User: Which surface does this 63-residue minibinder cover on its target, a putative TetR-like transcriptional regulator from Vibrio?

Target: MRLSKTKLKIIEAANTLFYQQGYEHTALSQIANEVGISKGNFYHHYKTKDDILEAVLNQRLVMVEEALVSWESEHKQPELRIRSFIQSAVATQSQTQKFGCPIGSLTAELNKLTHPSQNEMKRFFALFRNWLSKQFEELGFQSQADQYAVHLITQSQGAALLAQTFEDESIVSEQAERMESWLSELIERKTS

Starting binder: MTLREQLDEVADRYADKMGLTPEQRESLKRMFRRIAERTGIDDAGDVALFASALLGLFLLPAQ

Here is the predicted structure of the unmutated complex.
Amino acid sequence: MRLSKTKLKIIEAANTLFYQQGYEHTALSQIANEVGISKGNFYHHYKTKDDILEAVLNQRLVMVEEALVSWESEHKQPELRIRSFIQSAVATQSQTQKFGCPIGSLTAELNKLTHPSQNEMKRFFALFRNWLSKQFEELGFQSQADQYAVHLITQSQGAALLAQTFEDESIVSEQAERMESWLSELIERKTS
Amino acid sequence: MTLREQLDEVADRYADKMGLTPEQRESLKRMFRRIAERTGIDDAGDVALFASALLGLFLLPAQ
């Protein structure tokens, strides 16, 4: 991926607008205005909103992959890696109560629009699902690993939706505590 | 001053702002270096801009 400074600013502005007000509601002129460039200069870099969405999704995908690598390098124990996933939701709960999950909300929007990029959103969930499943396999839950991975993703998405709906970030931290307790109980039962 | 040193300085500023632990700070530095390598971005501020557009599941957007 090759990015000029102007393309980076366009991607960052678009990423924010797509998250905060939705893909469909974001006009190219809004992105250009946010960057502080003319419409003509903007079109020199990107021709369509779909081209910008592809660039935003590529950037988001890089960042998901990098977060997973970082959690692996921060913790060698799979339990602590899973806790990093859970706690990442808490770290962003103030944004989540306003705008929801950037992955889940965009997924729902693109599905409703029957947008071609809806299939690309599967890659985000697959990354978390496969990564979490690997951690549960390393904990010794080979036959249940995928089910447990899906459970955590489901709880995270539900927490984000409700926190946004009720404008209450504490729903995120409360559900994170439940996920933490669930994980602890699961591990304790296995080693008892 | 090398790009790596500039990346480390930018990462340190973000880590201070976010109150990251020492382990999280070093992890952030490695992340910025990997982003620079895989994207070809050669300016530390631009790497930080790329990273600042994080998904809601990551530490950097929390303010």
């Amino acid at each position: 991926m090759r990015l000029s400074k102007t393309k980076l600013k366009i991607i960052e502005a678009a990423n924010t607008l797509f998250y905060q007000q939705g893909y469909e509601h974001t006009a190219l002129s809004q992105i250009a205005n946010e960057v502080g460039i003319s419409k003509g200069n903007f079109y020199h870099h990107y021709k369509t909103k779909d081209d910008i969405l592809e660039a935003v999704l590529n950037q988001r995908l890089v960042m998901v992959e990098e977060a997973l690598v970082s959690w692996e390098s921060e913790h060698k124990q799979p339990e602590l890696r899973i806790r990093s996933f859970i706690q990442s939701a808490v770290a962003t709960q103030s944004q989540t109560q306003k705008f929801g999950c950037p992955i889940g909300s965009l997924t729902a929007e693109l599905n409703k629009l029957t947008h071609p990029s809806q299939n690309e959103m599967k890659r985000f969930f697959a990354l978390f699902r496969n990564w979490l499943s690997k951690q549960f396999e390393e904990l010794g839950f080979q036959s249940q690993a995928d089910q447990y991975a899906v459970h955590l993703i489901t709880q995270s998405q539900g927490a984000a939706l409700l926190a946004q709906t009720f404008e209450d970030e504490s729903i995120v931290s409360e559900q994170a505590e439940r996920m933490e307790s669930w994980l602890s109980e699961l591990i304790e039962r296995k080693t008892s | 001053m090398t790009l790596r040193e500039q990346l480390d300085e930018v990462a340190d500023r973000y880590a201070d702002k976010m109150g990251l632990t020492p382990e999280q700070r070093e992890s952030l530095k490695r992340m910025f270096r990997r982003i620079a390598e895989r994207t070809g971005i050669d300016d530390a501020g631009d790497v930080a801009l790329f990273a600042s557009a994080l998904l809601g599941l990551f530490l950097l957007p929390a303010q």

Reply: A mostly helical one. The binder's third helix lies over a greasy patch formed by the target's Leu3, Leu8, Val62 and Met63, with Lys5 at the edge. Its second helix follows a polar stretch of the target that includes Glu65, Glu66, Ser70 and Glu74. Every structure and binding outcome here is computed, not measured.

User: Call the best binder so far the parent. Which way does affinity move if we mutate its serine 27 to isoleucine, leucine 54 to tyrosine and leucine 57 to alanine?

Reply: Sharply upward, in the prediction. Ile27 trades serine's hydrogen bonds for packing against the target's Ser70, Ser73 and Glu74. Tyr54 keeps leucine's contact with the target's Met63, adds one with Arg60 and hydrogen-bonds to Asn15, plausibly suiting a spot where greasy meets polar. Position 57 only grazes the target either way. The pose also shifts, and no single mutation can take the credit. This mutant becomes the parent.

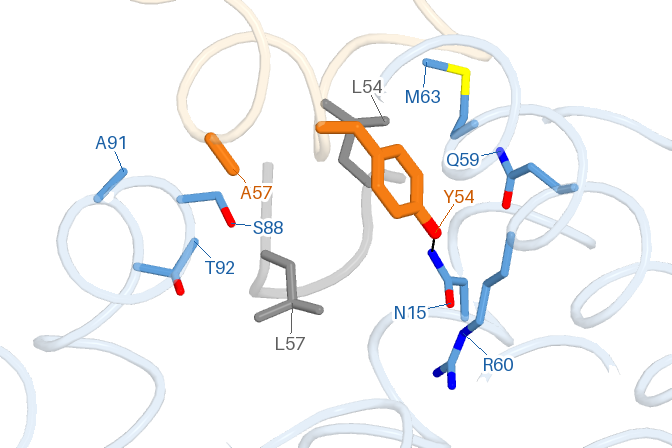
Leucine 54 to tyrosine and leucine 57 to alanine near the target's Asn15, Met63 and Ser88, with old side chains gray, new ones orange and target residues blue. These views use one predicted model apiece and draw its polar contacts as dashes; some don't hold up in repeat predictions, and the text doesn't count them.

User: Does phenylalanine 58 to isoleucine make a better or a worse binder?

Reply: A much better one, as modelled. Ile58 keeps the packing on the target's Ala67 and the backbone hydrogen bond to Trp71, but loses the ring's packing on Met63 and Trp71. The binder's Leu60 now reaches the target's Gln87. Perhaps the smaller side chain lets this end settle more comfortably. It is carried forward.

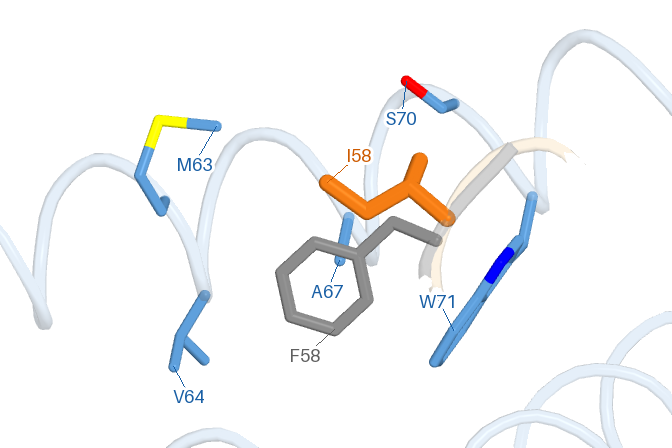
Phenylalanine 58 to isoleucine, with the target's Met63, Ala67 and Trp71.

User: Label aspartate 42 to glutamine as a gain, a loss or neutral.

Reply: Neutral, by prediction. The salt bridge to the target's Arg2 disappears, while the binder's Thr39 gains a backbone hydrogen bond with the target's Leu3. That may compensate, or the bridge may be worth little. The parent stays.

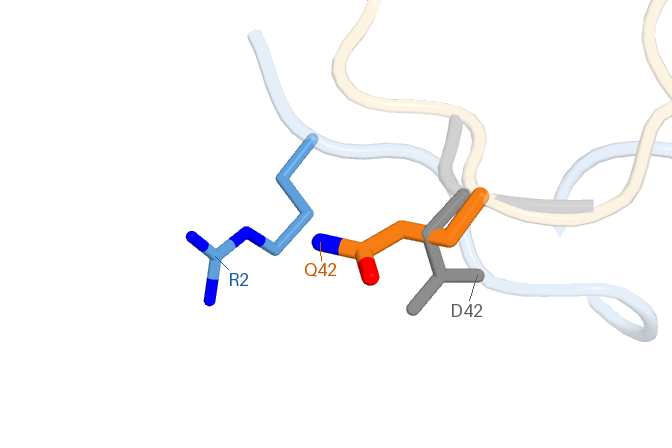
Aspartate 42 to glutamine beside the target's Arg2.

User: Is arginine 38 to lysine, with leucine 59 to phenylalanine, bad news for binding?

Reply: No, the prediction is good news. Arg38 packs on the target's Val62 and pairs with Glu65; Lys38 gives up that packing but pairs with both Glu65 and Glu66. Phe59 just brushes the target's Ser70, and the binder's Leu60 adds contact with the target's Ser84. Either mutation could be responsible, and both join the parent.

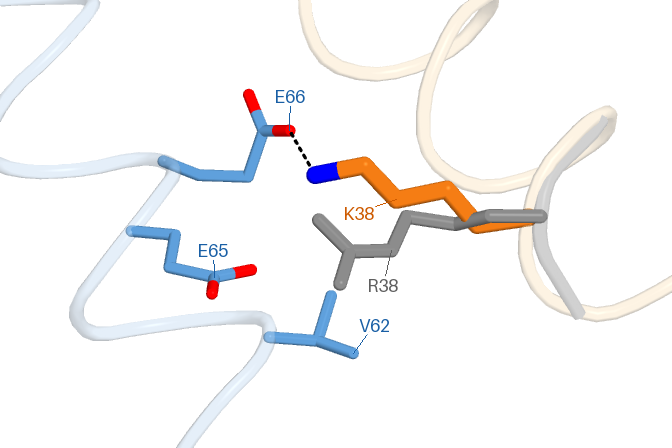
Arginine 38 to lysine, with the target's Val62, Glu65 and Glu66.

User: What is your estimate for phenylalanine 50 to leucine: does it strengthen, weaken or preserve binding?

Reply: It weakens it, by this estimate. Phe50 spans the target's Leu3, Leu8, Gln59, Val62 and Met63, whereas leucine reaches only Gln59 and Met63 and loses the backbone hydrogen bond to Gln59. The patch seems to need a broad ring, so Phe50 stays.

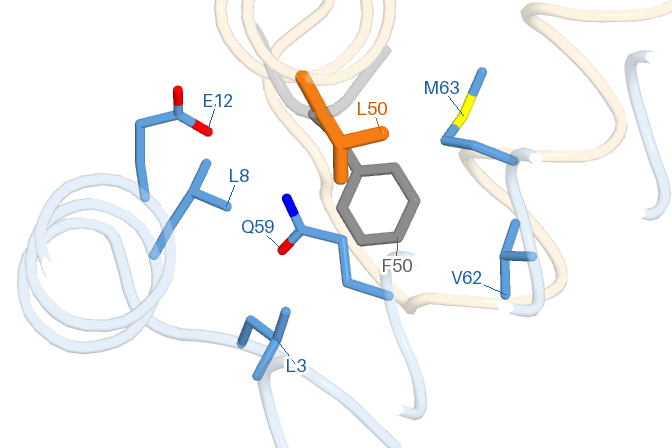
Phenylalanine 50 to leucine among the target's Leu3, Leu8, Gln59, Val62 and Met63.

User: Is the aspartate 16 to alanine mutant worse than the parent?

Reply: No, it is predicted to be equivalent. Position 16, in the binder's first helix, has no lasting target contact with either side chain. The mutation is not kept.

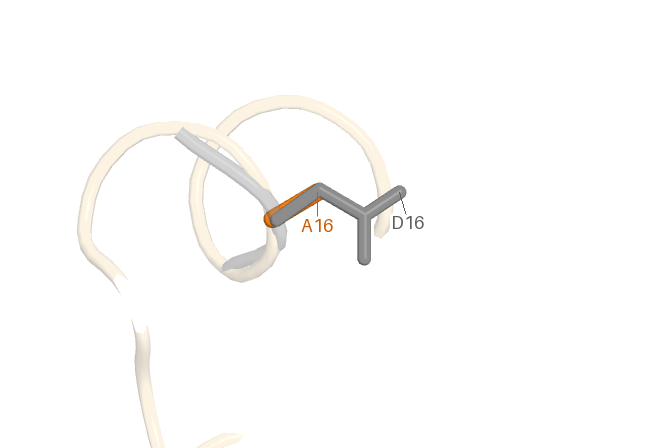
Aspartate 16 to alanine, with no target residue close enough to draw.

User: Where does affinity go with isoleucine 27 to threonine, glycine 56 to proline and leucine 60 to valine?

Reply: Downward, as computed. Thr27 retains only Ser70 of isoleucine's target partners, and the shorter Val60 keeps the target's Gln87 but loses Ser84. Pro56, like glycine, hardly meets the target's Ala91, though proline can strain a helix. Any of these could contribute, and none is kept.

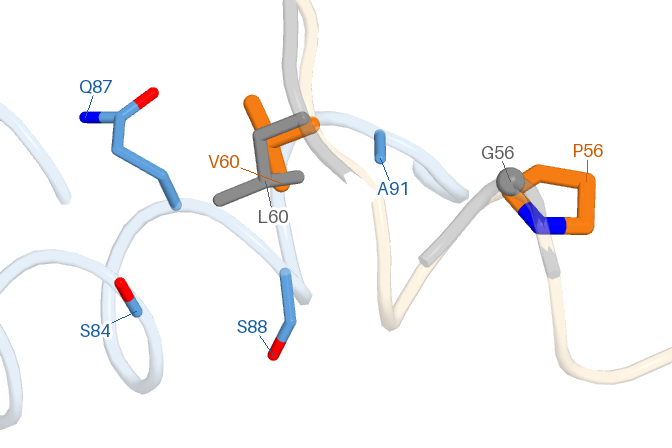
Leucine 60 to valine and glycine 56 to proline, with the target's Ser84, Gln87 and Ala91.

User: Does glutamate 23 to glutamine give a better binder or a worse one?

Reply: Neither; predicted binding stays comparable. Glu23 only skims the target, while Gln23 hydrogen-bonds to the backbone of its Ser73 and Glu74 and packs on Glu74. The contacts don't explain why this brings no benefit. The parent is unchanged.

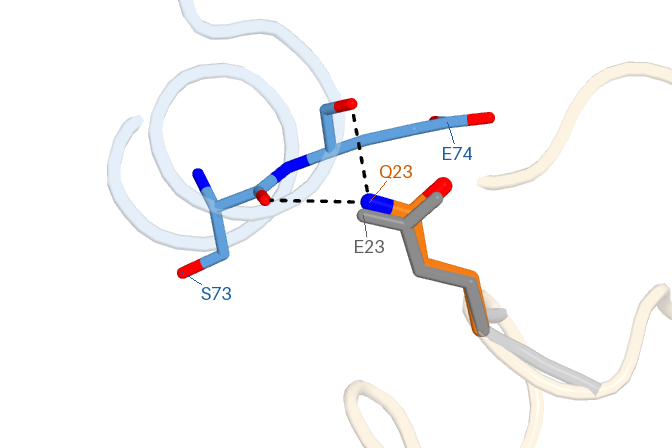
Glutamate 23 to glutamine beside the target's Ser73 and Glu74.

User: Is phenylalanine 59 to tyrosine a gain, a loss or neutral?

Reply: A predicted loss. Tyr59 hydrogen-bonds to and packs on the target's Ser70, which phenylalanine merely brushes. Meanwhile the binder's Leu60 loses the target's Ser84, so the new bond may pull this loop out of place. Other contacts appear elsewhere, leaving that reading tentative. Phe59 stays.

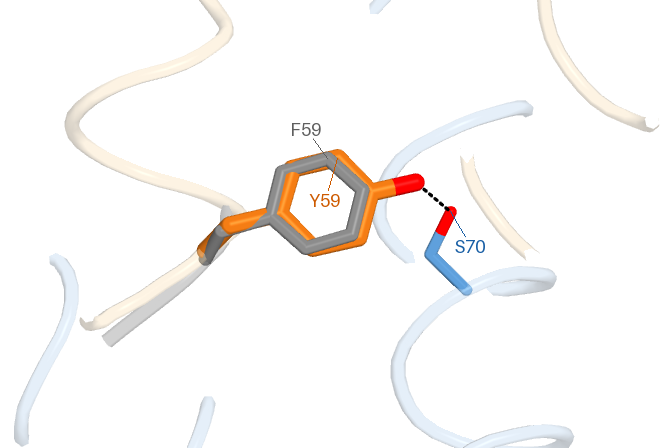
Phenylalanine 59 to tyrosine beside the target's Ser70.

User: Is it bad news to combine isoleucine 27 to threonine with leucine 60 to valine, leaving Gly56 alone?

Reply: Yes, the prediction is unfavorable. Thr27 again loses the target's Ser73 and Glu74, and Val60 exchanges the target's Ser84 for Ser88. The earlier drop therefore doesn't require proline. Reduced hydrophobic reach is a plausible cause, though these two positions remain unseparated. The parent stands.

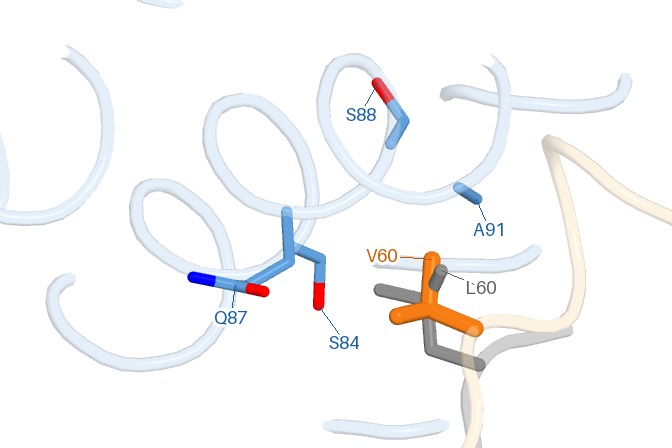
Leucine 60 to valine, with the target's Ser84, Gln87 and Ser88.

User: Would isoleucine 41 to glutamate plus leucine 49 to valine strengthen, weaken or preserve binding?

Reply: Weaken it, by this estimate. In the binder's loop, Glu41 replaces packing on the target's Leu3 with a hydrogen bond to its backbone. In the third helix, Val49 loses the target's Leu8 and only grazes Glu12. Salt bridges gained with the target's Arg2 and Lys5 apparently cannot repay the lost greasy contacts. Neither mutation is kept.

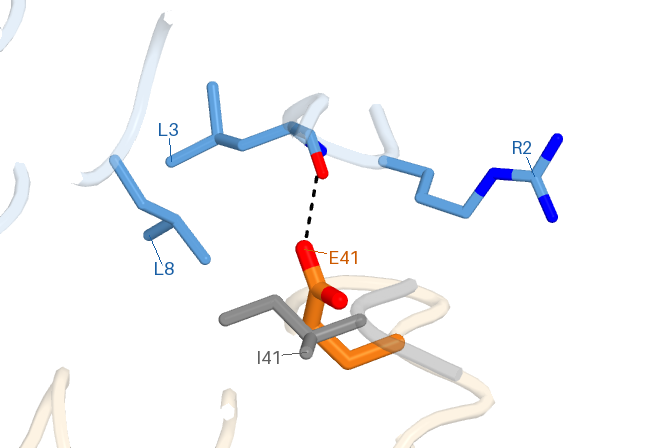
Isoleucine 41 to glutamate near the target's Arg2, Leu3 and Leu8.

User: Is the mutant with glutamine 24 to phenylalanine, aspartate 46 to proline and isoleucine 58 to alanine worse than the parent?

Reply: Yes, far worse in the prediction, with no reliable placement on the target, so its contacts are unknown. In the parent, Gln24 hydrogen-bonds to the target's Glu74, Asp46 pairs with its Lys5, and Ile58 packs on its Ala67. The new side chains are poorly suited to those jobs, and proline may disturb the third helix, but the blame cannot be divided. The parent stays.

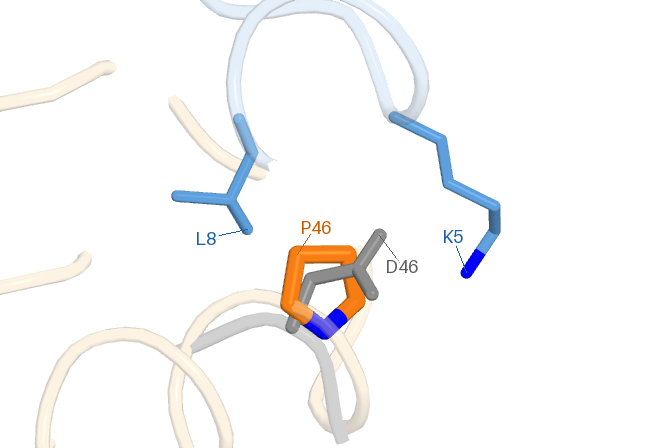
Aspartate 46 to proline, laid onto the parent's pose near the target's Lys5 and Leu8.

User: Which way does affinity move with lysine 38 to arginine and threonine 39 to aspartate?

Reply: Steeply downward, as modelled. The binder takes a different pose in which neither residue holds the target, and the salt bridges to its Glu65 and Glu66 are gone. Arginine served at 38 in earlier parents, so suspicion falls on Asp39, which puts a charge where threonine grazes the target's Met1, Arg2 and Leu3. That remains an inference, and neither is kept.

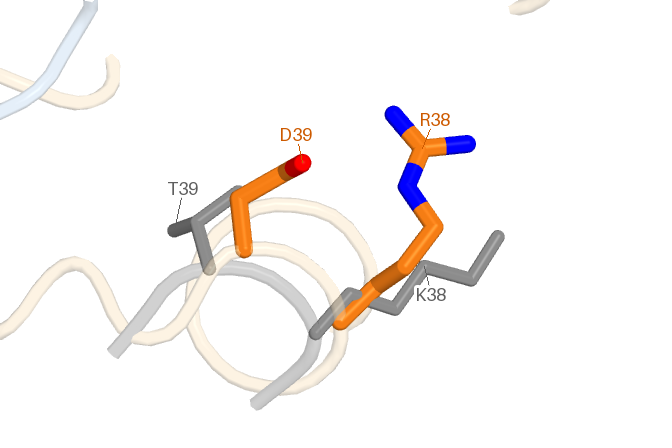
Lysine 38 to arginine and threonine 39 to aspartate, with the parent laid onto the new pose and no target residue close enough to draw.

User: Do glutamine 24 to histidine, aspartate 46 to phenylalanine and leucine 49 to glutamine make a better or a worse binder?

Reply: A much worse one, by prediction. His24 preserves the contacts with the target's Glu74. Phe46 still packs on the target's Lys5 and Leu8 but cannot form the salt bridge, and Gln49 abandons Leu8 to hydrogen-bond with Glu12. Those two losses look the likelier causes, though neither is isolated. The parent holds.

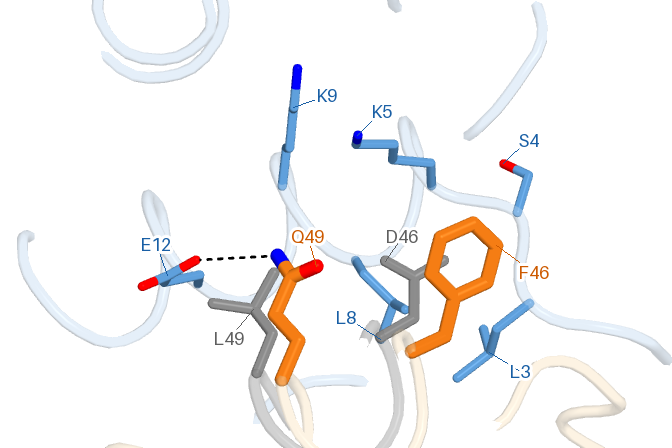
Aspartate 46 to phenylalanine and leucine 49 to glutamine, with the target's Lys5, Leu8 and Glu12.

User: Label arginine 34 to aspartate, aspartate 43 to leucine and phenylalanine 59 to tyrosine, taken together.

Reply: A large predicted loss, with a different pose. Asp34 loses arginine's salt bridge to the target's Glu66 and would probably repel it. Position 43 moves from near the target's Lys5 to pack on Glu74, and Tyr59 has no lasting contact. The charge reversal is a reasonable suspect, but Tyr59 is also unfavorable alone. None is kept.

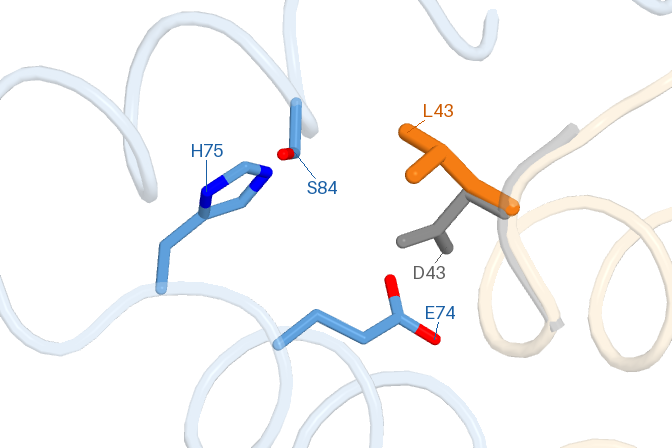
Aspartate 43 to leucine, with the parent laid onto the new pose near the target's Glu74, His75 and Ser84.

User: Which design comes out best?

Reply: The one carrying Ile27, Lys38, Tyr54, Ala57, Ile58 and Phe59. It is predicted to bind far better than the starting binder, with a confidently modelled interface.

Final binder: MTLREQLDEVADRYADKMGLTPEQREILKRMFRRIAEKTGIDDAGDVALFASAYLGAIFLPAQ

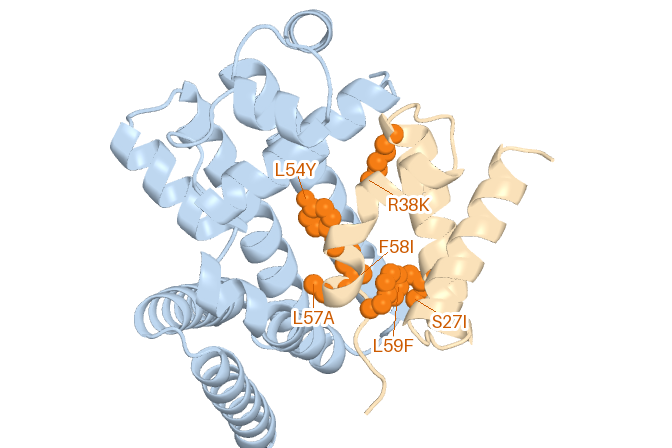
The whole final complex, with the target pale blue, the binder pale orange and side chains that differ from the start as orange spheres.

User: What does this target want from a binder?

Reply: The predictions favor a well-filled greasy center: a broad ring at binder position 50, with Ile41 and Leu49 covering the target's Leu3 and Leu8. Nearby they favor Tyr54, spanning the target's Met63 and Asn15, and isoleucine over phenylalanine at 58, against the target's Ala67. Ile27 and Leu60 appear to extend the packing outward.

Around that center, the favored designs match charges, with the binder's Arg34 and Lys38 facing the target's Glu65 and Glu66, and its Asp46 facing Lys5. Binder positions 16, 23 and 42 tolerate the substitutions tried.

The predictions argue against shrinking Phe50 or putting tyrosine at 59. Less certainly, because the mutations come in groups, they disfavor acids at 34 and 39, losing the charge at 46, and trading hydrophobic packing at 41 or 49 for hydrogen bonds.